Side-chain replacements in a minibinder against a Zoogloeaceae oxidoreductase

The target was a Zoogloeaceae oxidoreductase, or possibly one domain of it, that is probably involved in sulfite reduction. Its binding site combined helical and loop surfaces bearing aromatic residues and several arginines. All structures and outcomes here were computed, and none was measured.

Target sequence: MGTVIKINEGIVEDAAQLVPLARWLEWREAGQVPHPGSGVWLEPDDDFDALLPDLDRLTLIAVNFPVFTDGRGYSVARLLRERHGYRRELRAVGDVLRDQLYFMRRCGFDAFALRADQDAELALRAFDDYSVSYQ

Starting binder, 93 residues: QSEKEELEKLYESLAEKMESLAEKLGKKHGKEILEKAKKVIEGEDDEFYELVDELEKIADDDEDAKELAEALIGFYFSFLYQRRKFIEKAKRQ

The predicted pose of the binder on its target:
């Protein structure tokens, strides 16, 4: 995870550590506090209800898109934002293309780690144009 | 030209599955879901957002609605991606 598009920050290099949900839960069960700045990596079929007790202290949740046609991660984002009130960084990762950014933002994502073959500058420019046209 | 045909075949294959789910939901929740799904399948972008919003409201209690929302999202971005790739290839002269 190197290059990330963040709403209101633009394109940044981000080195945050992302741990799978299962490993996060092992740490919590063992009574350990995750390192500051660590985030949780969710697969679309993870039971993220297990993460809800930690939402107030999490600074980064990433949702994986295994393929860009996978529609499950959008509902995860909507639930985290609208039902559970998560207000910190919600990052789309994995097979993320510039075509998805506007809808991802609408669903609650505010950071995007694009697939390696995507041009982040082009994607940000396209995202801004699309947002104006389809507000 | 052959990419346009590939897009149309992919579009038709996914559309058949989504129409079946929309038909089932239309019988349960009203024909408006079916009508909106047909418009999205035909390329009406504005109907996509409204339809997904409606499906998400009932998805906790209706697995067909959850499946249709997920399929519509995947279908829509598959279509947008293929159209963009077609346009980019046409420009690359």

Helix 3 of the binder set F48, Y49 and V52 against target F103, and acidic residues against target R78, R83 and R106. Helix 4 ran from target G71 and Y74 toward F68 and the L97–Q100 stretch. Each mutant was made from, and compared with, the best design so far, called the reference. All replacements were in the binder.

Next to the reference, the D60N + E88R mutant was predicted to bind about equally well. D60 in helix 3 lost its salt bridge to target R83, and E88 in helix 4 lost its bridge to target R98. Both ion pairs therefore seemed dispensable. The starting design remained the reference.

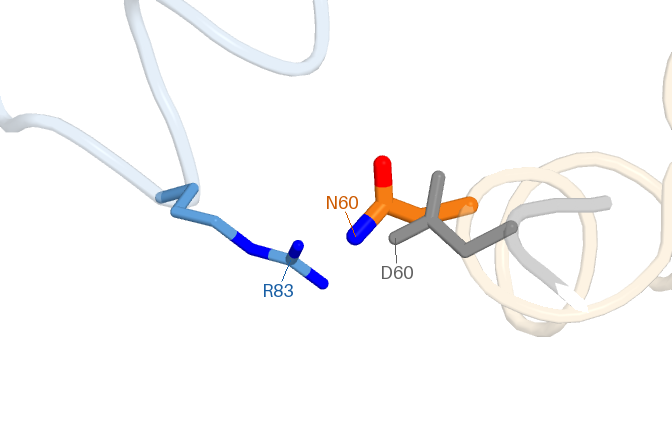
D60N beside target R83, with the old side chain in gray, the new one in orange and target residues in blue. Each close-up shows one of several predicted models, with close polar atoms joined by dashes; some don't hold up in repeat predictions, and the text doesn't count them.

For L14N + I73A, predicted binding moved upward, and this mutant became the reference. Position 14 in helix 1 had no steady target contact before or after. In helix 4, I73 had lain against target G71, Y74 and F103, whereas alanine kept only Y74. The hydrogen bond to target S75 passed from binder E56 to E70. A smaller residue may have let helix 4 settle better, although neither replacement was tested alone.

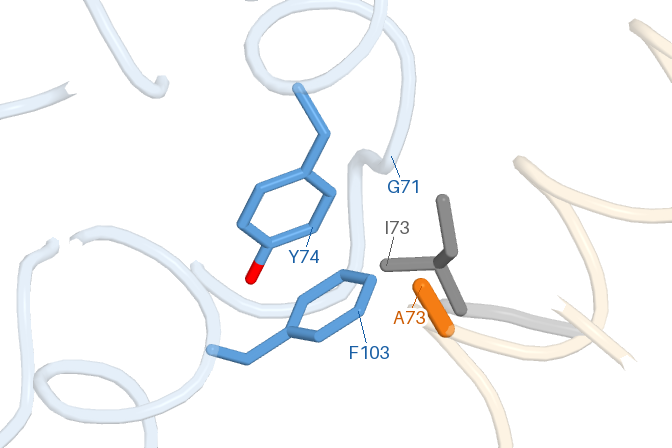
I73A with target G71, Y74 and F103.

V52I + E56R + G74A gave a far looser predicted binder and was discarded. I52 still met target F103, but R56 put a positive charge beside target R78, where glutamate had been complementary. A74 pressed a methyl group against target T69, which glycine had only grazed. Repulsion and crowding were both plausible causes.

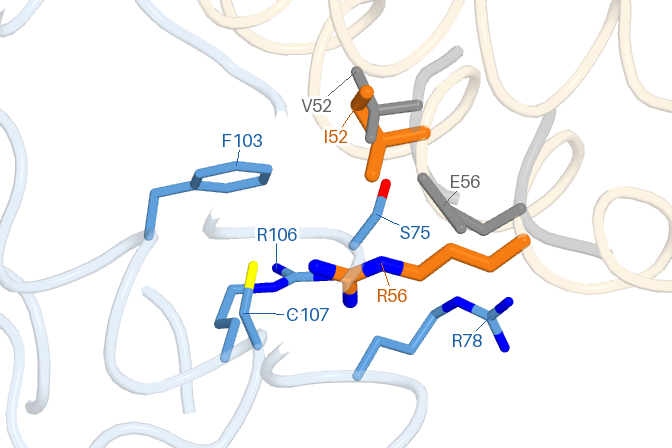
E56R and V52I with target S75, R78, F103 and R106.

Against the reference, E50D + K66E was computed to be roughly equivalent and was not kept. Position 50 stayed clear of the target. In helix 4, E66 rested against target S75, which lysine had only brushed, but formed no salt bridge.

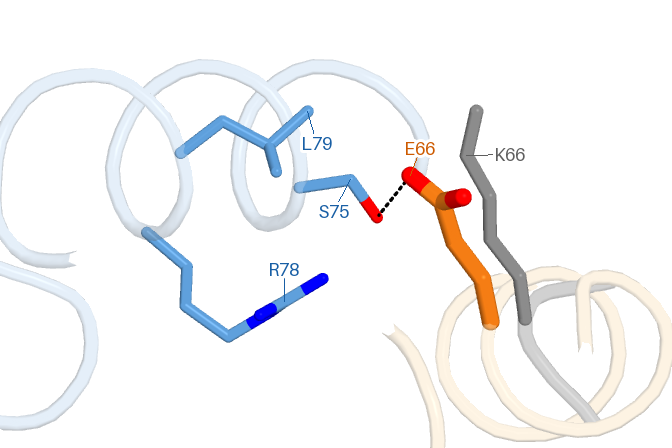
K66E with target S75, R78 and L79.

The model estimated that K66E + A69I + S78A boosted binding, making this the new reference. This time E66 hydrogen-bonded to target S75 and paired with target R78. I69 came just within reach of target F103, and A78, like serine, skimmed target F68 and T69. Binder E56 gained a bridge to target R106, and A73 reached target F103. Since K66E had brought no gain earlier, its partners may have helped position the carboxylate.

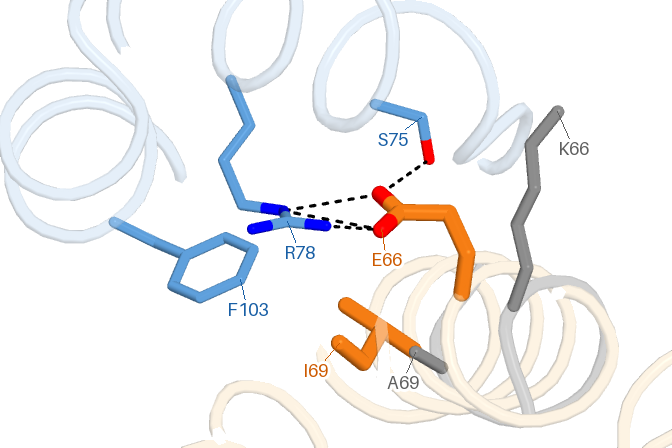
K66E and A69I with target S75, R78 and F103.

The D60S + R84K + E88K mutant was predicted to bind about as well as the reference, which was retained. S60 gave up a bridge to target R78, and K88 lost a marginal contact with target R98. K84 preserved arginine's bridge to target D99, suggesting that either positive side chain could serve there.

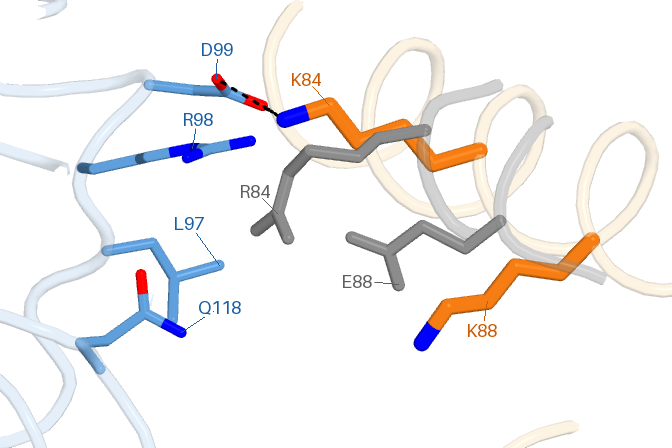
R84K and E88K with target L97, R98, D99 and Q118.

For N14F + E47L + L80K, predicted binding showed no clear shift, and the reference stood. F14 leaned on target T69 more than asparagine had, while position 47 remained out of contact. K80 traded a faint contact with target D99 for a hydrogen bond to target Y130. Binder L7 lost target F68, perhaps offsetting these gains.

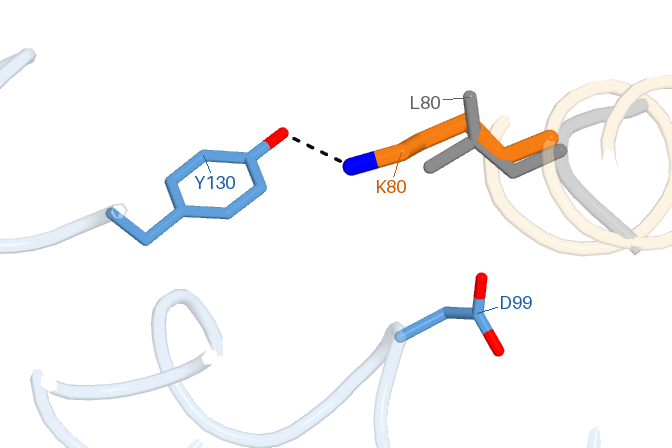
L80K with target D99 and Y130.

F48Y + D53G + L80S gave a far weaker predicted binder, with no reliable placement on the target, and was dropped. F48 had contacted target F103, D53 had paired with target R106, and L80 had grazed target D99. A hydroxyl at a nonpolar contact, a lost charge or a helix-weakening glycine could each have contributed.

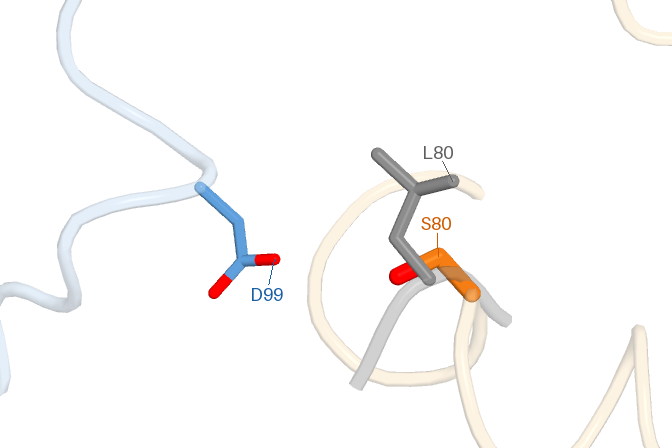
L80S near target D99, with the mutant laid onto the earlier design's pose.

Compared with the reference, Y49V + F77Y + R84V was computed to be far worse and was rejected. Its position on the target was also uncertain. Y49 had spanned target Y102, F103, R106 and Y130, a reach valine could hardly match. F77 had nestled among target Y74, D99, Q100 and F103, possibly leaving no room for a hydroxyl. V84 could not supply the bridge to target D99.

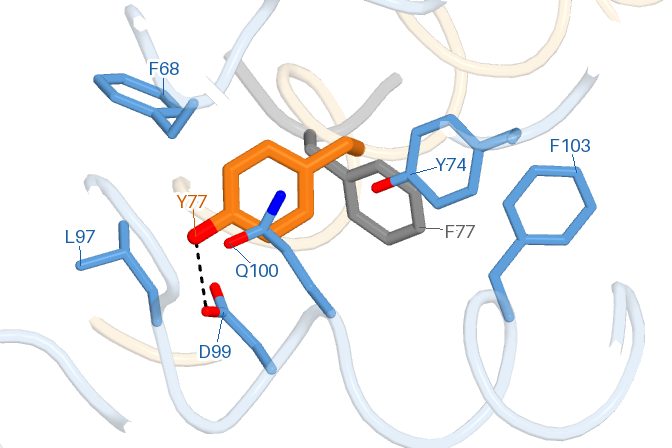
F77Y with target F68, Y74, L97, D99, Q100 and F103.

The model estimated that L10K + E56Q + L80F diminished binding, so the reference was kept. Positions 10 and 80 remained in marginal contact with target T69 and D99, respectively. Neutral Q56 lay against target R78 and lacked glutamate's bridge to target R106, the most evident explanation.

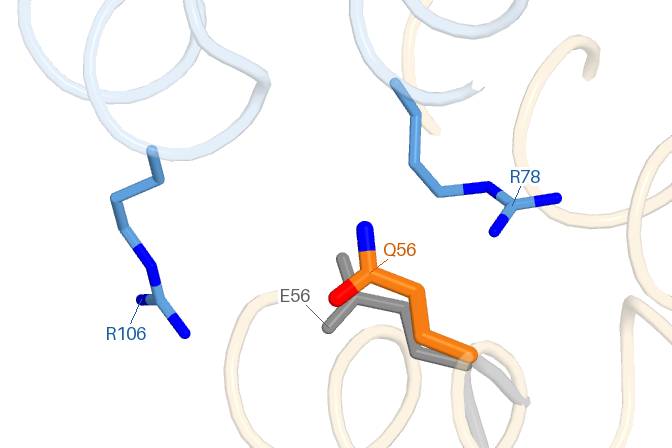
E56Q with target R78 and R106.

Next to the reference, the A59G + E66M + A73V mutant was predicted to bind less well and was set aside. G59 lost a slight contact with target R78. M66 touched target S75 and L79 but gave up the hydrogen bond to S75 and the bridge to R78. V73 still met target Y74 and F103, yet binder F77 lost Y74, which suggested that the added bulk displaced it.

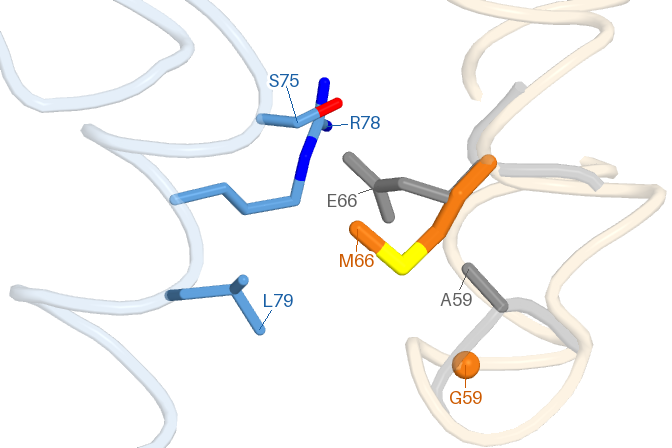
E66M and A59G with target S75, R78 and L79.

For F48Y + E66D + G74H, predicted binding fell steeply, and the mutant, which found no dependable binding position, was discarded. Y48 again added a hydroxyl where phenylalanine had met target F103. D66 shortened the side chain that had reached target S75 and R78, and H74 introduced a ring where glycine had sat close to target T69. Their effects could not be separated.

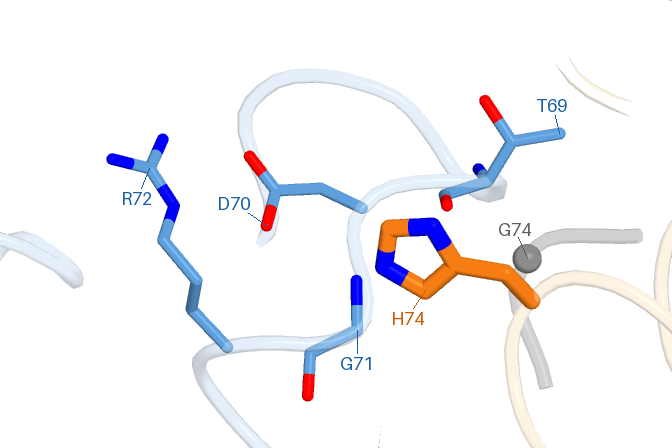
G74H with target T69, D70, G71 and R72.

L7T + Y11K + Y81F gave a tighter predicted binder, which became the reference. In helix 1, T7 kept leucine's contact with target F68, and position 11 stayed off the target. F81 met target F68 and L97 as tyrosine had, but without a hydroxyl, which may have suited these nonpolar partners. Binder E3 gained a bridge to target R115 and L10 settled against target T69, suggesting a closer fit of helix 1.

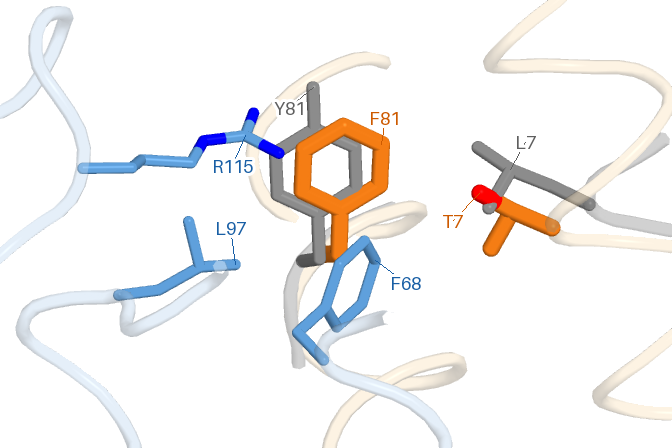
Y81F and L7T with target F68, L97 and R115.

Against the reference, K4L + E23K was computed to be about equivalent and was not adopted. Neither helix 1 position engaged the target before or after. Binder Y49 lost contact with target F103 at no evident cost.

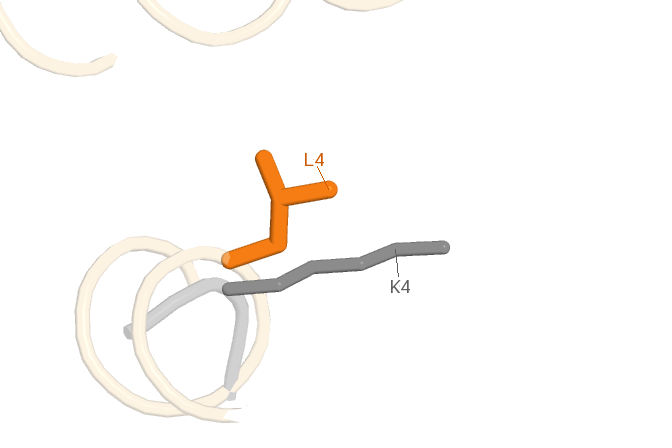
K4L, with no target residue close enough to be drawn.

The model estimated that F48L + V52L greatly diminished binding, and the reference stayed. Both leucines still met target F103, and L52 also reached target R106. Binder Y49 gained contacts, but F77 lost target Y74, N14 lost a hydrogen bond to the backbone of target T69, and D60 approached the like-charged target E82. Reshaping the cluster around target F103 apparently shifted the wider interface.

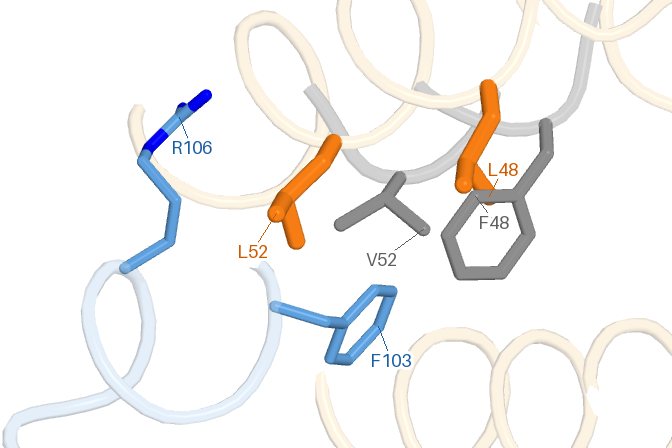
V52L and F48L with target F103 and R106.

The E3Y + E70Q + G74E mutant was predicted to bind far worse than the reference and was rejected. Y3 lost the bridge to target R115, while Q70 kept target G71 and R72 but lost the hydrogen bond to S75. E74 bonded to the backbone of target G71 but placed its charge near target D70, and binder N14 again lost its backbone bond. All three larger residues tried at position 74 appeared in much poorer mutants, consistent with limited space, though none was tested alone.

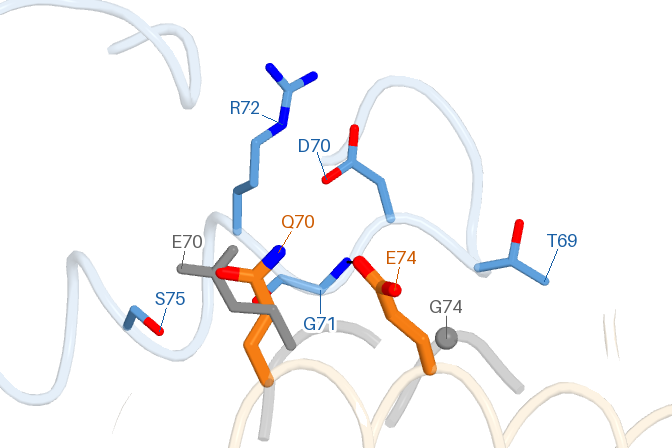
E70Q and G74E with target T69, D70, G71, R72 and S75.

The best design overall was the L7T + Y11K + Y81F mutant, which also carried L14N + I73A and K66E + A69I + S78A. It had a confidently modelled interface and was predicted to bind far better than the start.

Final binder: QSEKEETEKLKESNAEKMESLAEKLGKKHGKEILEKAKKVIEGEDDEFYELVDELEKIADDDEDAEELIEALAGFYFAFLFQRRKFIEKAKRQ

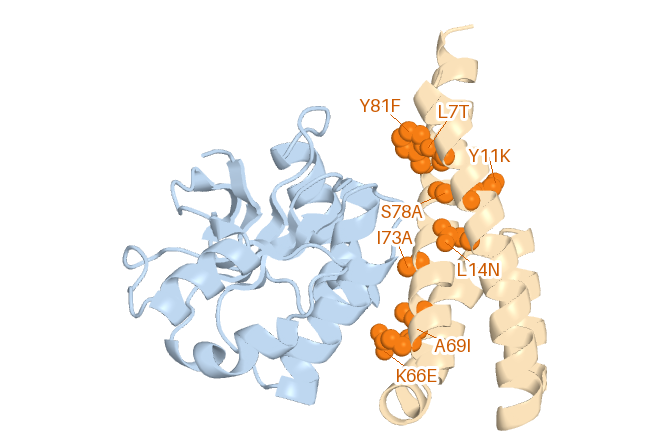
The whole final complex, with the target in pale blue, the binder in pale orange and side chains that differ from the start as orange spheres.

The predictions favored a closely fitted nonpolar core, with binder F48, Y49, V52 and F77 around target F103, F81 against target F68 and L97, and small residues at binder positions 73 and 74. Around it they favored acidic side chains: D53 and E56 for target R106, E66 for target R78 and S75, E70 for target S75, and E3 for target R115. Arginine or lysine at binder position 84 suited target D99, while positions 60 and 88 tolerated loss of their negative charge. As inferred from combined replacements, the changes to avoid were added bulk at binder positions 73 and 74, reshaped or hydroxylated side chains around target F103, and neutral or positive residues in place of the acids at binder positions 53, 56 and 66.